# Nanobody changes against a DUF503 domain-containing protein

A leucine lies in a helical stretch of the target, a DUF503 domain-containing protein from a Gammaproteobacteria bacterium, with acidic residues and a glutamine nearby and a strand alongside. The binder was a nanobody of 119 residues. All structures and binding changes described here were predicted by computation, and none was observed experimentally.

Target sequence: MESSIHVLLLVLDCHIPHAQSLKQKRAVIKSLVDRLRARLNASVAETGFLDEWQRSVIALSLVSNNRRYLQQQIDIVEQLALASSGGMTVSRIEQHWL

Starting nanobody: QVQLQESGGGLVQAGGSLRLSCAASGINVRDAHAAWYRQTPGKQRERIAIIFRYGNPDYVDSVKGRFTISRDDAKNTMYLQMNSLIPEDTAVYYCNLARFLRSGTDEFWGRGTQVTVSS

Predicted structure:
Amino acid sequence: MESSIHVLLLVLDCHIPHAQSLKQKRAVIKSLVDRLRARLNASVAETGFLDEWQRSVIALSLVSNNRRYLQQQIDIVEQLALASSGGMTVSRIEQHWL
Amino acid sequence: QVQLQESGGGLVQAGGSLRLSCAASGINVRDAHAAWYRQTPGKQRERIAIIFRYGNPDYVDSVKGRFTISRDDAKNTMYLQMNSLIPEDTAVYYCNLARFLRSGTDEFWGRGTQVTVSS
């Protein structure tokens, strides 16, 4: 196996403190997931707090032979997280290089 | 504590140039997304330029080709070079740093510097 394989897992900790239903939370989370999928070549899923109104975890995985390319994808994710609206905030983004 | 100090604003004739500086303390500019915003009276603050930690700068269409954002990690300072200024560029300009940490998200703002472009 060549050493040019880089795998990046990003984990977003999301808060929606004023959500009044699970449906409302899921609509906000779906909006973020859709924007991530539109801007990135990544596998994206909600992976935590699936039944809670005010919290979610979203995970993204990316693979490339170019580490700098993956670092640039982190920039896109962070830009989308900072631009979040509708009462949702991304409080933390964890990077895991595998 | 984090402090951002803008400088370089002032009065300039249309067609002229200015270079804005934002000196940071308490945070390394290289660890953050660095941005310039501007605001005219009665309007919302608008992000006009951003430089990402790992990527190229990005600009709104109204300033592309005229403004250049840059940073000097050794001086812990970011810059906005503003060329071919027009009266519509008149505004208060703010620097902004934002970063994501495992402990949370930080965002910091400068106090702003006035740029006035006379015709």

Residues are numbered sequentially along each chain, not by an antibody scheme. Each candidate was compared with the template, the best design up to that point. Changes were made only in the nanobody, whose binding loops are CDR1, CDR2 and CDR3. The starting design could not be placed reliably on the target, so its contacts were unknown.

## Side chains across the three loops

The first candidate changed His33 to Trp in CDR1 and Tyr54 to Gln in CDR2. It was inferior by the score. Its placement was also uncertain, and neither the larger ring at 33 nor the loss of the ring at 54 could be singled out as the cause.

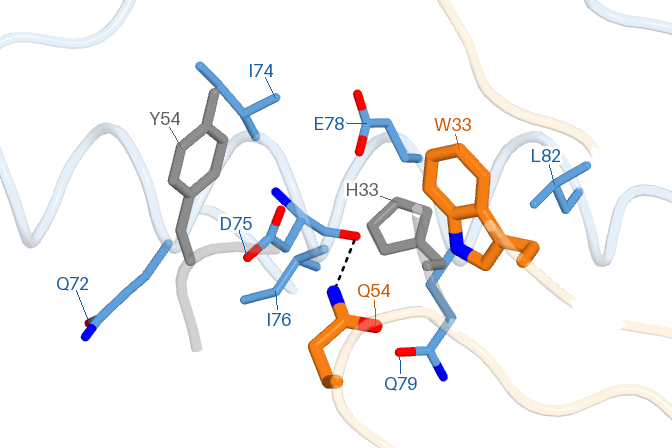
His33 to Trp and Tyr54 to Gln near target Asp75, Glu78, Gln79 and Leu82, with old side chains in gray, new ones in orange and target residues in blue. In every panel, a dashed line is a polar contact in that particular model; the text follows the consensus of the predictions, so the two can differ.

In CDR3, Phe100, which had no known partner, was changed to Tyr. The score put this candidate below the template. The only addition was a hydroxyl, which can be costly to bury without a hydrogen bond, but the model was too unsure of the complex to support that explanation.

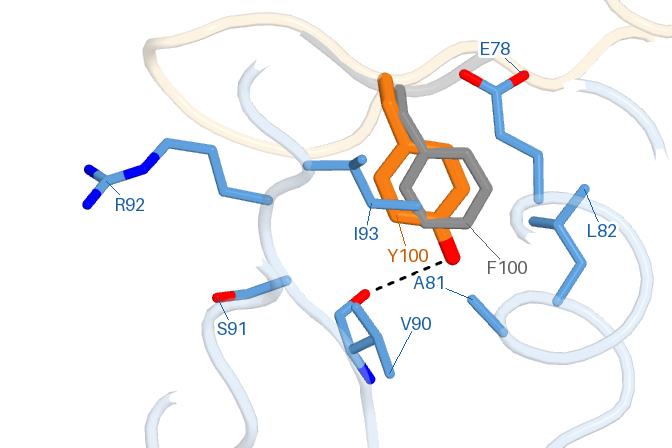
Phe100 to Tyr, with target Glu78, Leu82, Arg92 and Ile93.

Changing Tyr54 to Ile replaced an aromatic CDR2 residue of unknown contacts with a branched aliphatic one. The two designs were about equal by the score, and the template was kept. No dependable interface emerged, although the tie suggested that the ring was dispensable in this design.

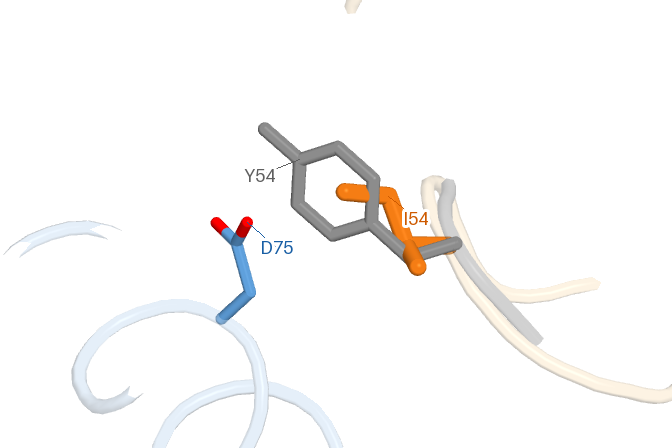
Tyr54 to Ile beside target Asp75, with the old binder laid onto the new pose.

The next candidate combined Tyr54 to Trp with Leu101 to Thr in CDR3, both at positions without established contacts. The pair proved inferior. With the binding geometry unresolved, the added bulk at 54 could not be separated from the added polarity at 101.

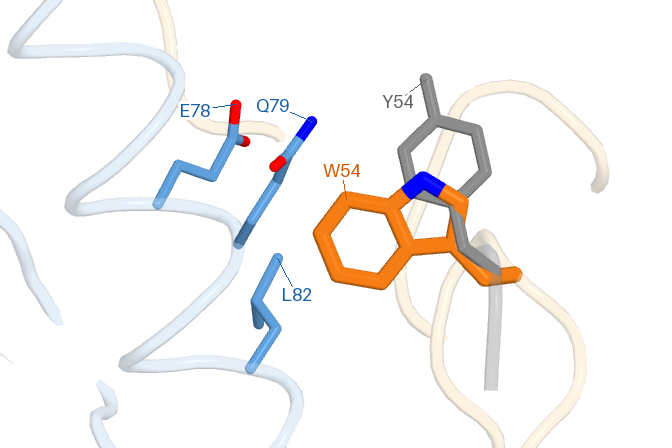
Tyr54 to Trp with target Glu78, Gln79 and Leu82, the old binder overlaid on the new pose.

Leu101 to Val shortened the same CDR3 residue while keeping it nonpolar. By the score, this too was inferior. Valine branches close to the backbone and may have altered the shape of the loop, but there were no trustworthy contacts to explain the result.

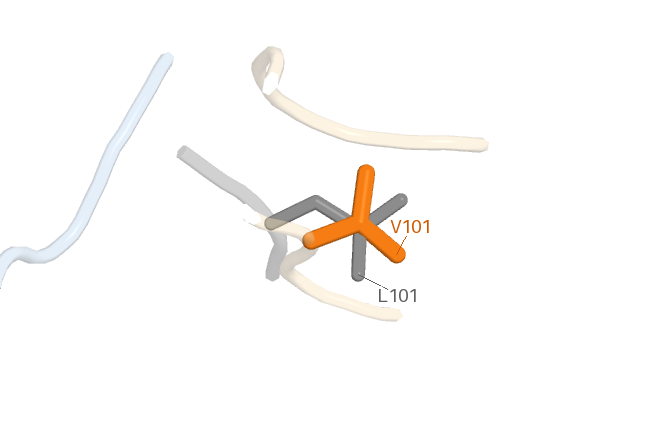
Leu101 to Val, with no target residue close enough to be drawn.

Phe100 to Gly and Leu101 to Gly together removed adjacent hydrophobic side chains whose partners were unknown. The template remained superior. Consecutive glycines offer little nonpolar surface and make a loop more flexible, and either effect could have mattered in a complex that stayed poorly defined.

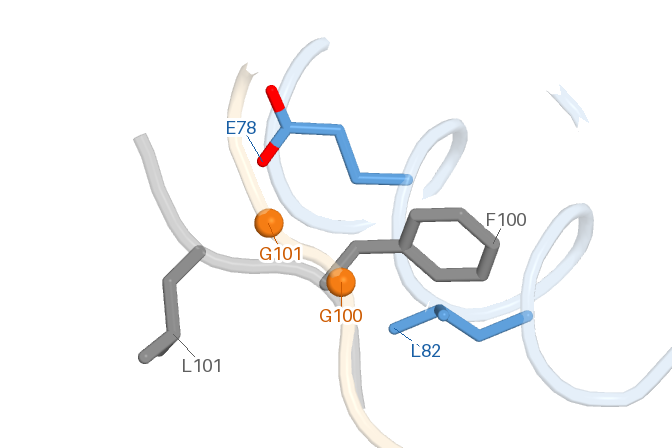
Phe100 to Gly and Leu101 to Gly with target Glu78 and Leu82, the old binder laid onto the new pose.

In CDR2, Phe52, also without assigned contacts, was changed to Asp. The resulting design was inferior by the score. A small charged group is a poor substitute for a nonpolar ring, though the uncertain placement did not show what had been lost.

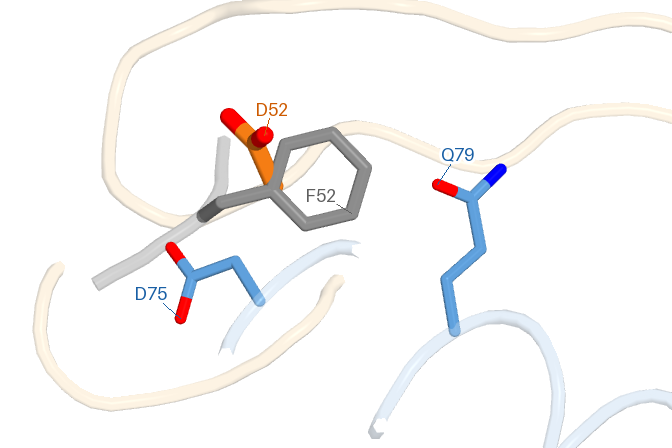
Phe52 to Asp, with target Asp75 and Gln79.

Phe100 to Tyr was then paired with Thr105 to Ser, at another CDR3 position with no known partner. This combination scored as inferior and gave no reliable orientation. Tyr100 had already fared poorly alone, so removing a methyl group at 105 evidently did not rescue it.

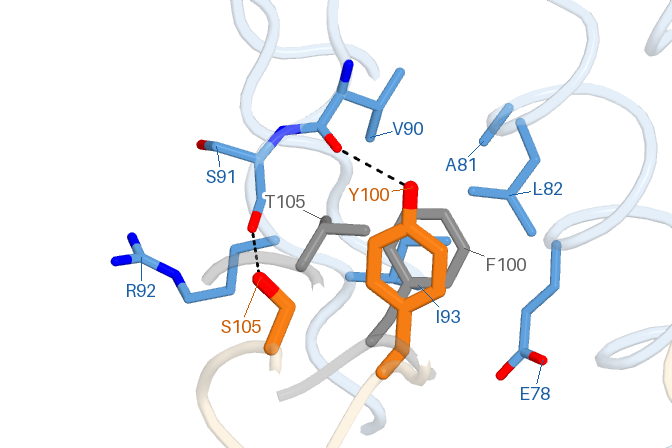
Phe100 to Tyr and Thr105 to Ser, with target Glu78, Leu82 and Val90 through Ile93.

Another candidate changed His33 to Tyr and Tyr54 to Thr, neither original residue having a defined contact. It came out inferior to the template, and its position on the target was unsettled. Like the first candidate, it enlarged residue 33, but in both cases the accompanying change at 54 prevented attribution.

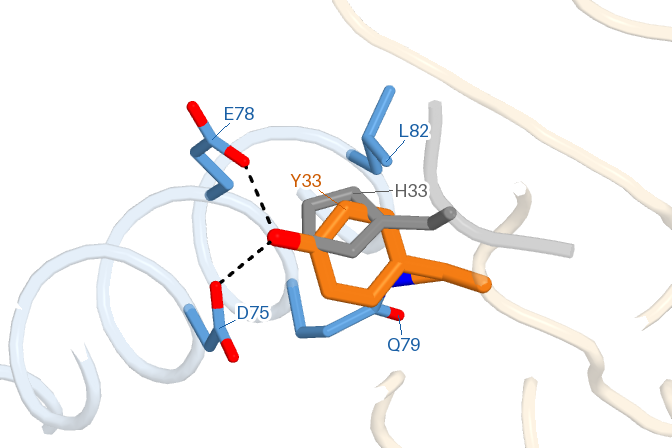
His33 to Tyr, with target Asp75, Glu78, Gln79 and Leu82.

Phe100 to Asp put a negative charge in place of the CDR3 ring, whose surroundings were still unknown. The score judged it inferior. No credible contacts appeared, but together with the tyrosine result it suggested that position 100 preferred a wholly nonpolar side chain.

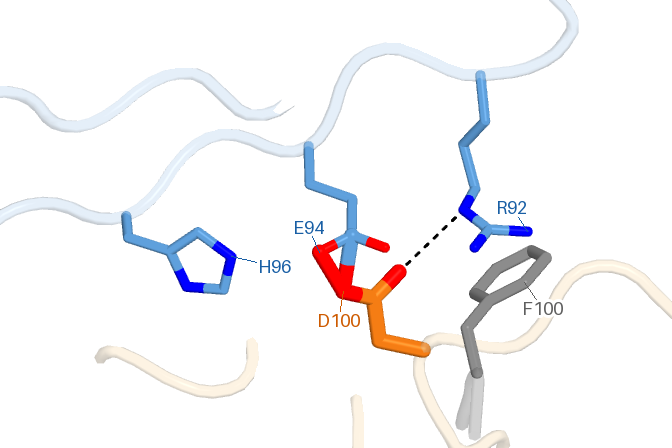
Phe100 to Asp with target Arg92, Glu94 and His96, the old binder overlaid on the new pose.

Phe52 to Met and Phe100 to Tyr replaced two rings without assigned partners. The candidate was roughly level with the template and was not carried forward. Since Tyr100 alone had been inferior, the flexible methionine may have offset its cost, but the model again gave no firm placement to show how.

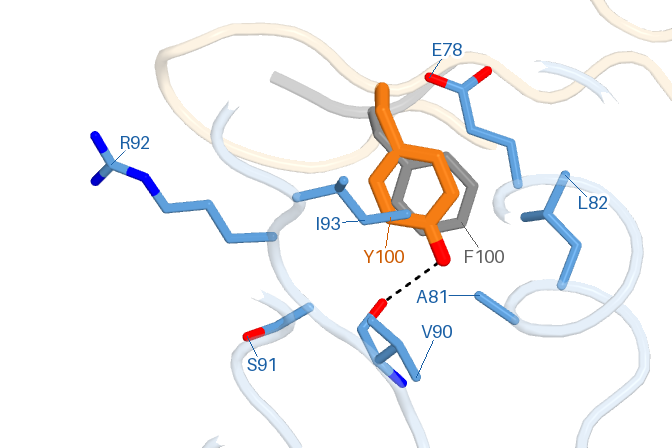
Phe100 to Tyr, with target Glu78, Ala81, Leu82 and Val90 through Ile93.

## Positions 54 and 102

Tyr54 to Arg was combined with Arg102 to Glu in CDR3, where contacts were likewise undefined. This candidate was superior by the score and became the template. The nanobody could now be placed on the target: Arg54 made no consistent contact, while Glu102 grazed target Arg92, Glu94 and Gln95. Such slight contacts did not explain the gain, and neither change could be credited alone.

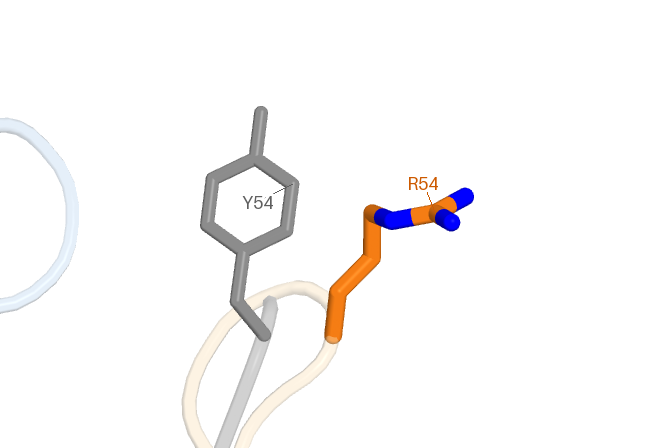
Tyr54 to Arg, with the old binder laid onto the new pose and no target residue close enough to be drawn.

Arg54, which had no lasting hold on the target, was next changed to Thr. The score favored the candidate as superior, and Thr54 was carried forward. It rested against target Asp75 and formed a hydrogen bond with target Gln79, while nanobody Phe52 gained contact with target Leu82. A short side chain with a hydroxyl probably let CDR2 sit closer to the helix. Threonine had appeared earlier in an inferior candidate, but that design also carried Tyr33 and Arg102.

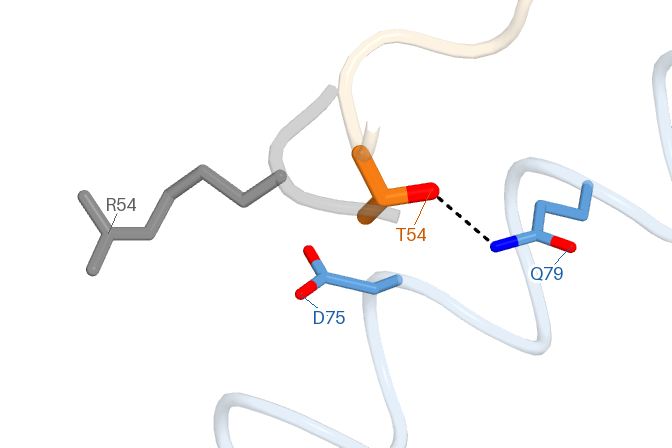
Arg54 to Thr, with target Asp75 and Gln79.

## CDR3 and the target strand

Ser103 to Arg and Gly104 to Ser were introduced together in CDR3. Ser103 had only brushed target Arg92, and Gly104 had lightly touched target Ser91 and Arg92. The candidate was far superior by the score, and both changes entered the template.

Arg103 lay against target Glu94 and His96, with hydrogen bonds to His96 and to the backbone of Gln95, whereas Ser104 remained in marginal contact with Arg92. Nanobody Phe100 also settled against target Arg92, and nanobody Glu102 formed a backbone-to-backbone hydrogen bond with target Gln95. The reach and hydrogen-bond donors of arginine plausibly helped secure the loop along the strand, although this candidate did not separate the two changes.

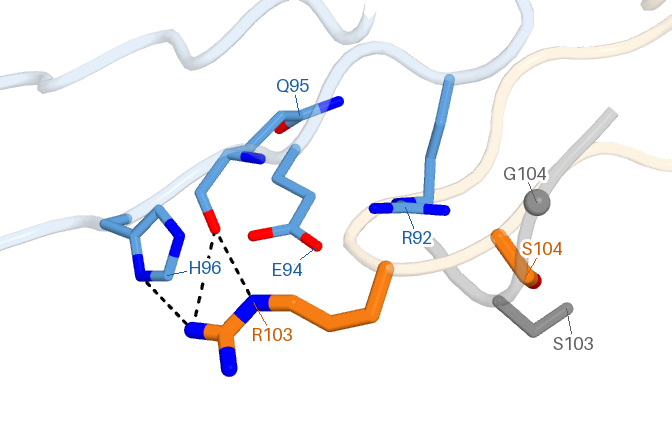
Ser103 to Arg and Gly104 to Ser, with target Arg92, Glu94, Gln95 and His96.

Glu102 to Arg restored the starting residue at a position that now leaned on target Gln95 and bonded to its backbone. The result was about the same by the score, so Glu102 stayed. Arg102 kept both interactions, though it brought a positive charge near target Arg67. A main-chain hydrogen bond does not require a particular side chain, which probably explains why the charge reversal was tolerated.

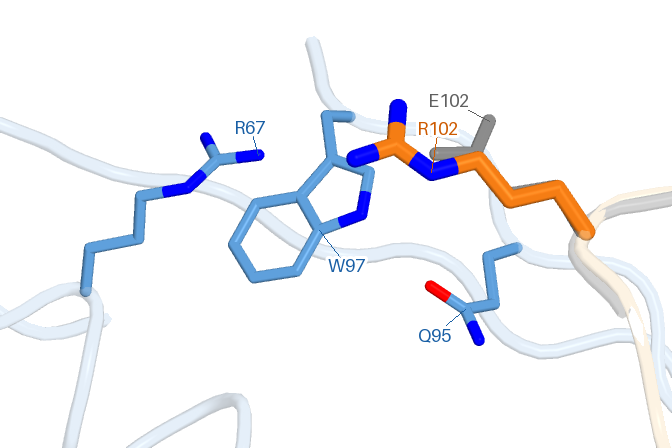
Glu102 to Arg, with target Arg67, Gln95 and Trp97.

Arg103 to Val changed the residue that engaged target Glu94, Gln95 and His96. This design was far inferior to the template. Val103 only skimmed target Arg92 and Glu94, and the hydrogen bonds made by arginine were gone. Valine is short and has no side-chain donor, so the loss supported a major role for Arg103, even with Ser104 still present.

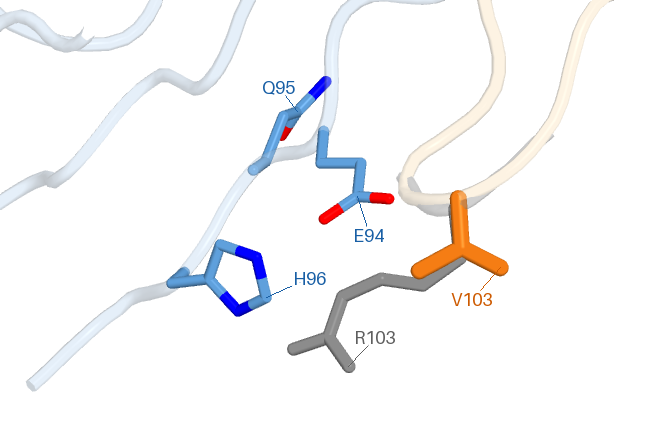
Arg103 to Val, with target Glu94, Gln95 and His96.

## The target helix around Leu82 and Gln79

Ala98, near the start of CDR3 and without a consistent target contact, was changed to Leu. By the score the candidate was superior, and it became the template. Leu98 reached target Leu82, probably filling space that the methyl group of alanine had left open and covering more of that nonpolar side chain.

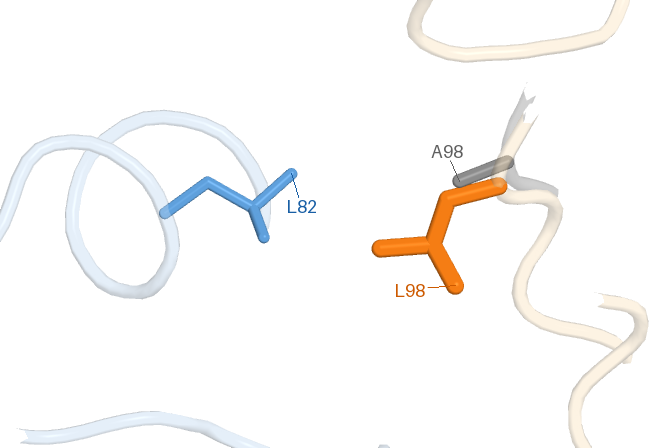
Ala98 to Leu, with target Leu82.

Leu98 to Met was combined with Phe100 to Ile. Leu98 had contacted target Leu82, and Phe100 had spanned target Glu78 and Leu82 on the helix and Arg92 and Ile93 on the strand. The score placed the pair as far inferior.

Met98 still met Leu82, but Ile100 retained only Glu78 and Ile93. Elsewhere, nanobody Ile50 lost target Leu82, and Arg103 lost its contact with Glu94 and its bond to the Gln95 backbone. Nanobody His33 gained packing against target Glu78, and nanobody Arg47 gained hydrogen bonds to target Ser84 and the Ala83 backbone, but these did not compensate. The smaller residue at 100 may have failed to bridge helix and strand, letting the nanobody shift, though a contribution from Met98 could not be excluded.

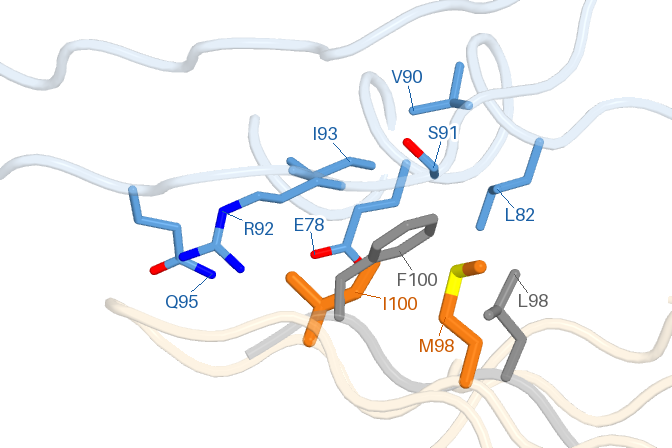
Leu98 to Met and Phe100 to Ile, with target Glu78, Leu82, Arg92 and Ile93.

In CDR2, Asn56, which formed a hydrogen bond with target Gln79, was changed to Tyr. The score was essentially unchanged, and the template was kept. Tyr56 made only glancing contact with Gln79, suggesting that the lost bond contributed little, perhaps because Thr54 offered the same glutamine another partner.

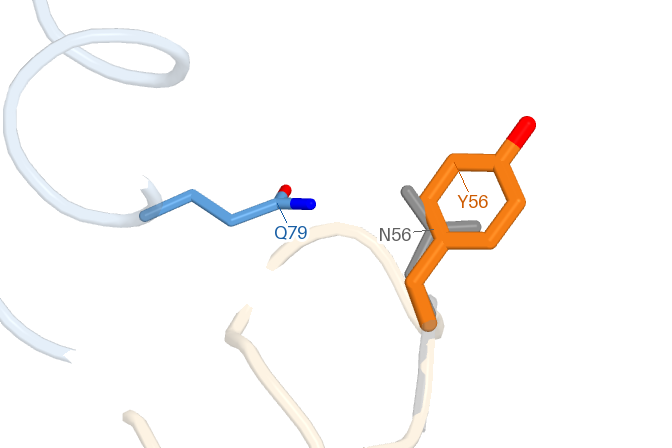
Asn56 to Tyr, with target Gln79.

## The interface as a whole

The best design was the template established by Ala98 to Leu. It also carried Tyr54 to Thr, Arg102 to Glu, Ser103 to Arg and Gly104 to Ser. It was far superior to the start by the score, and its interface was predicted with confidence.

Final nanobody: QVQLQESGGGLVQAGGSLRLSCAASGINVRDAHAAWYRQTPGKQRERIAIIFRTGNPDYVDSVKGRFTISRDDAKNTMYLQMNSLIPEDTAVYYCNLLRFLERSTDEFWGRGTQVTVSS

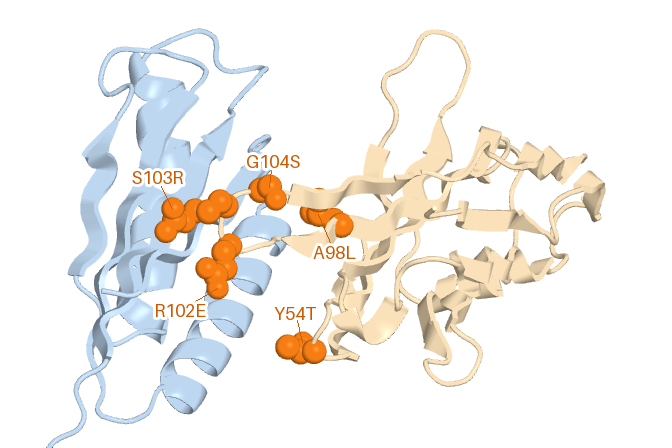
The whole final complex, with the target in pale blue, the binder in pale orange and side chains that differ from the start as orange spheres.

The predictions favored a binder that held the target's helix and strand together. On the helix, target Leu82 called for nonpolar cover, supplied by nanobody Ile50, Phe52, Leu98 and Phe100, with His33 alongside and framework Arg47 bonding to its backbone. The acidic residues were met by complementary groups: nanobody Arg53 formed salt bridges with target Asp75 and Glu78, and His33 formed a hydrogen bond with Glu78. The roles of Arg47, Ile50 and Arg53 rested on the model alone, since they were never varied. Near target Gln79, the short, polar Thr54 was preferred to arginine, while position 56 was more permissive.

On the strand, the predictions favored the long, hydrogen-bonding Arg103 against target Glu94, Gln95 and His96. Nanobody Glu102 and Thr105 bonded to the backbone of target Gln95 and Ser91, respectively, and position 102 accepted either charge. Between helix and strand, the flat, nonpolar ring of Phe100 was never bettered.

The changes to avoid, by these predictions, were a short nonpolar residue at 103 and the combination of Met98 with Ile100. On weaker evidence, from designs of uncertain placement, the predictions also disfavored aspartate at 52, polar replacements at 100 and a shorter side chain at 101.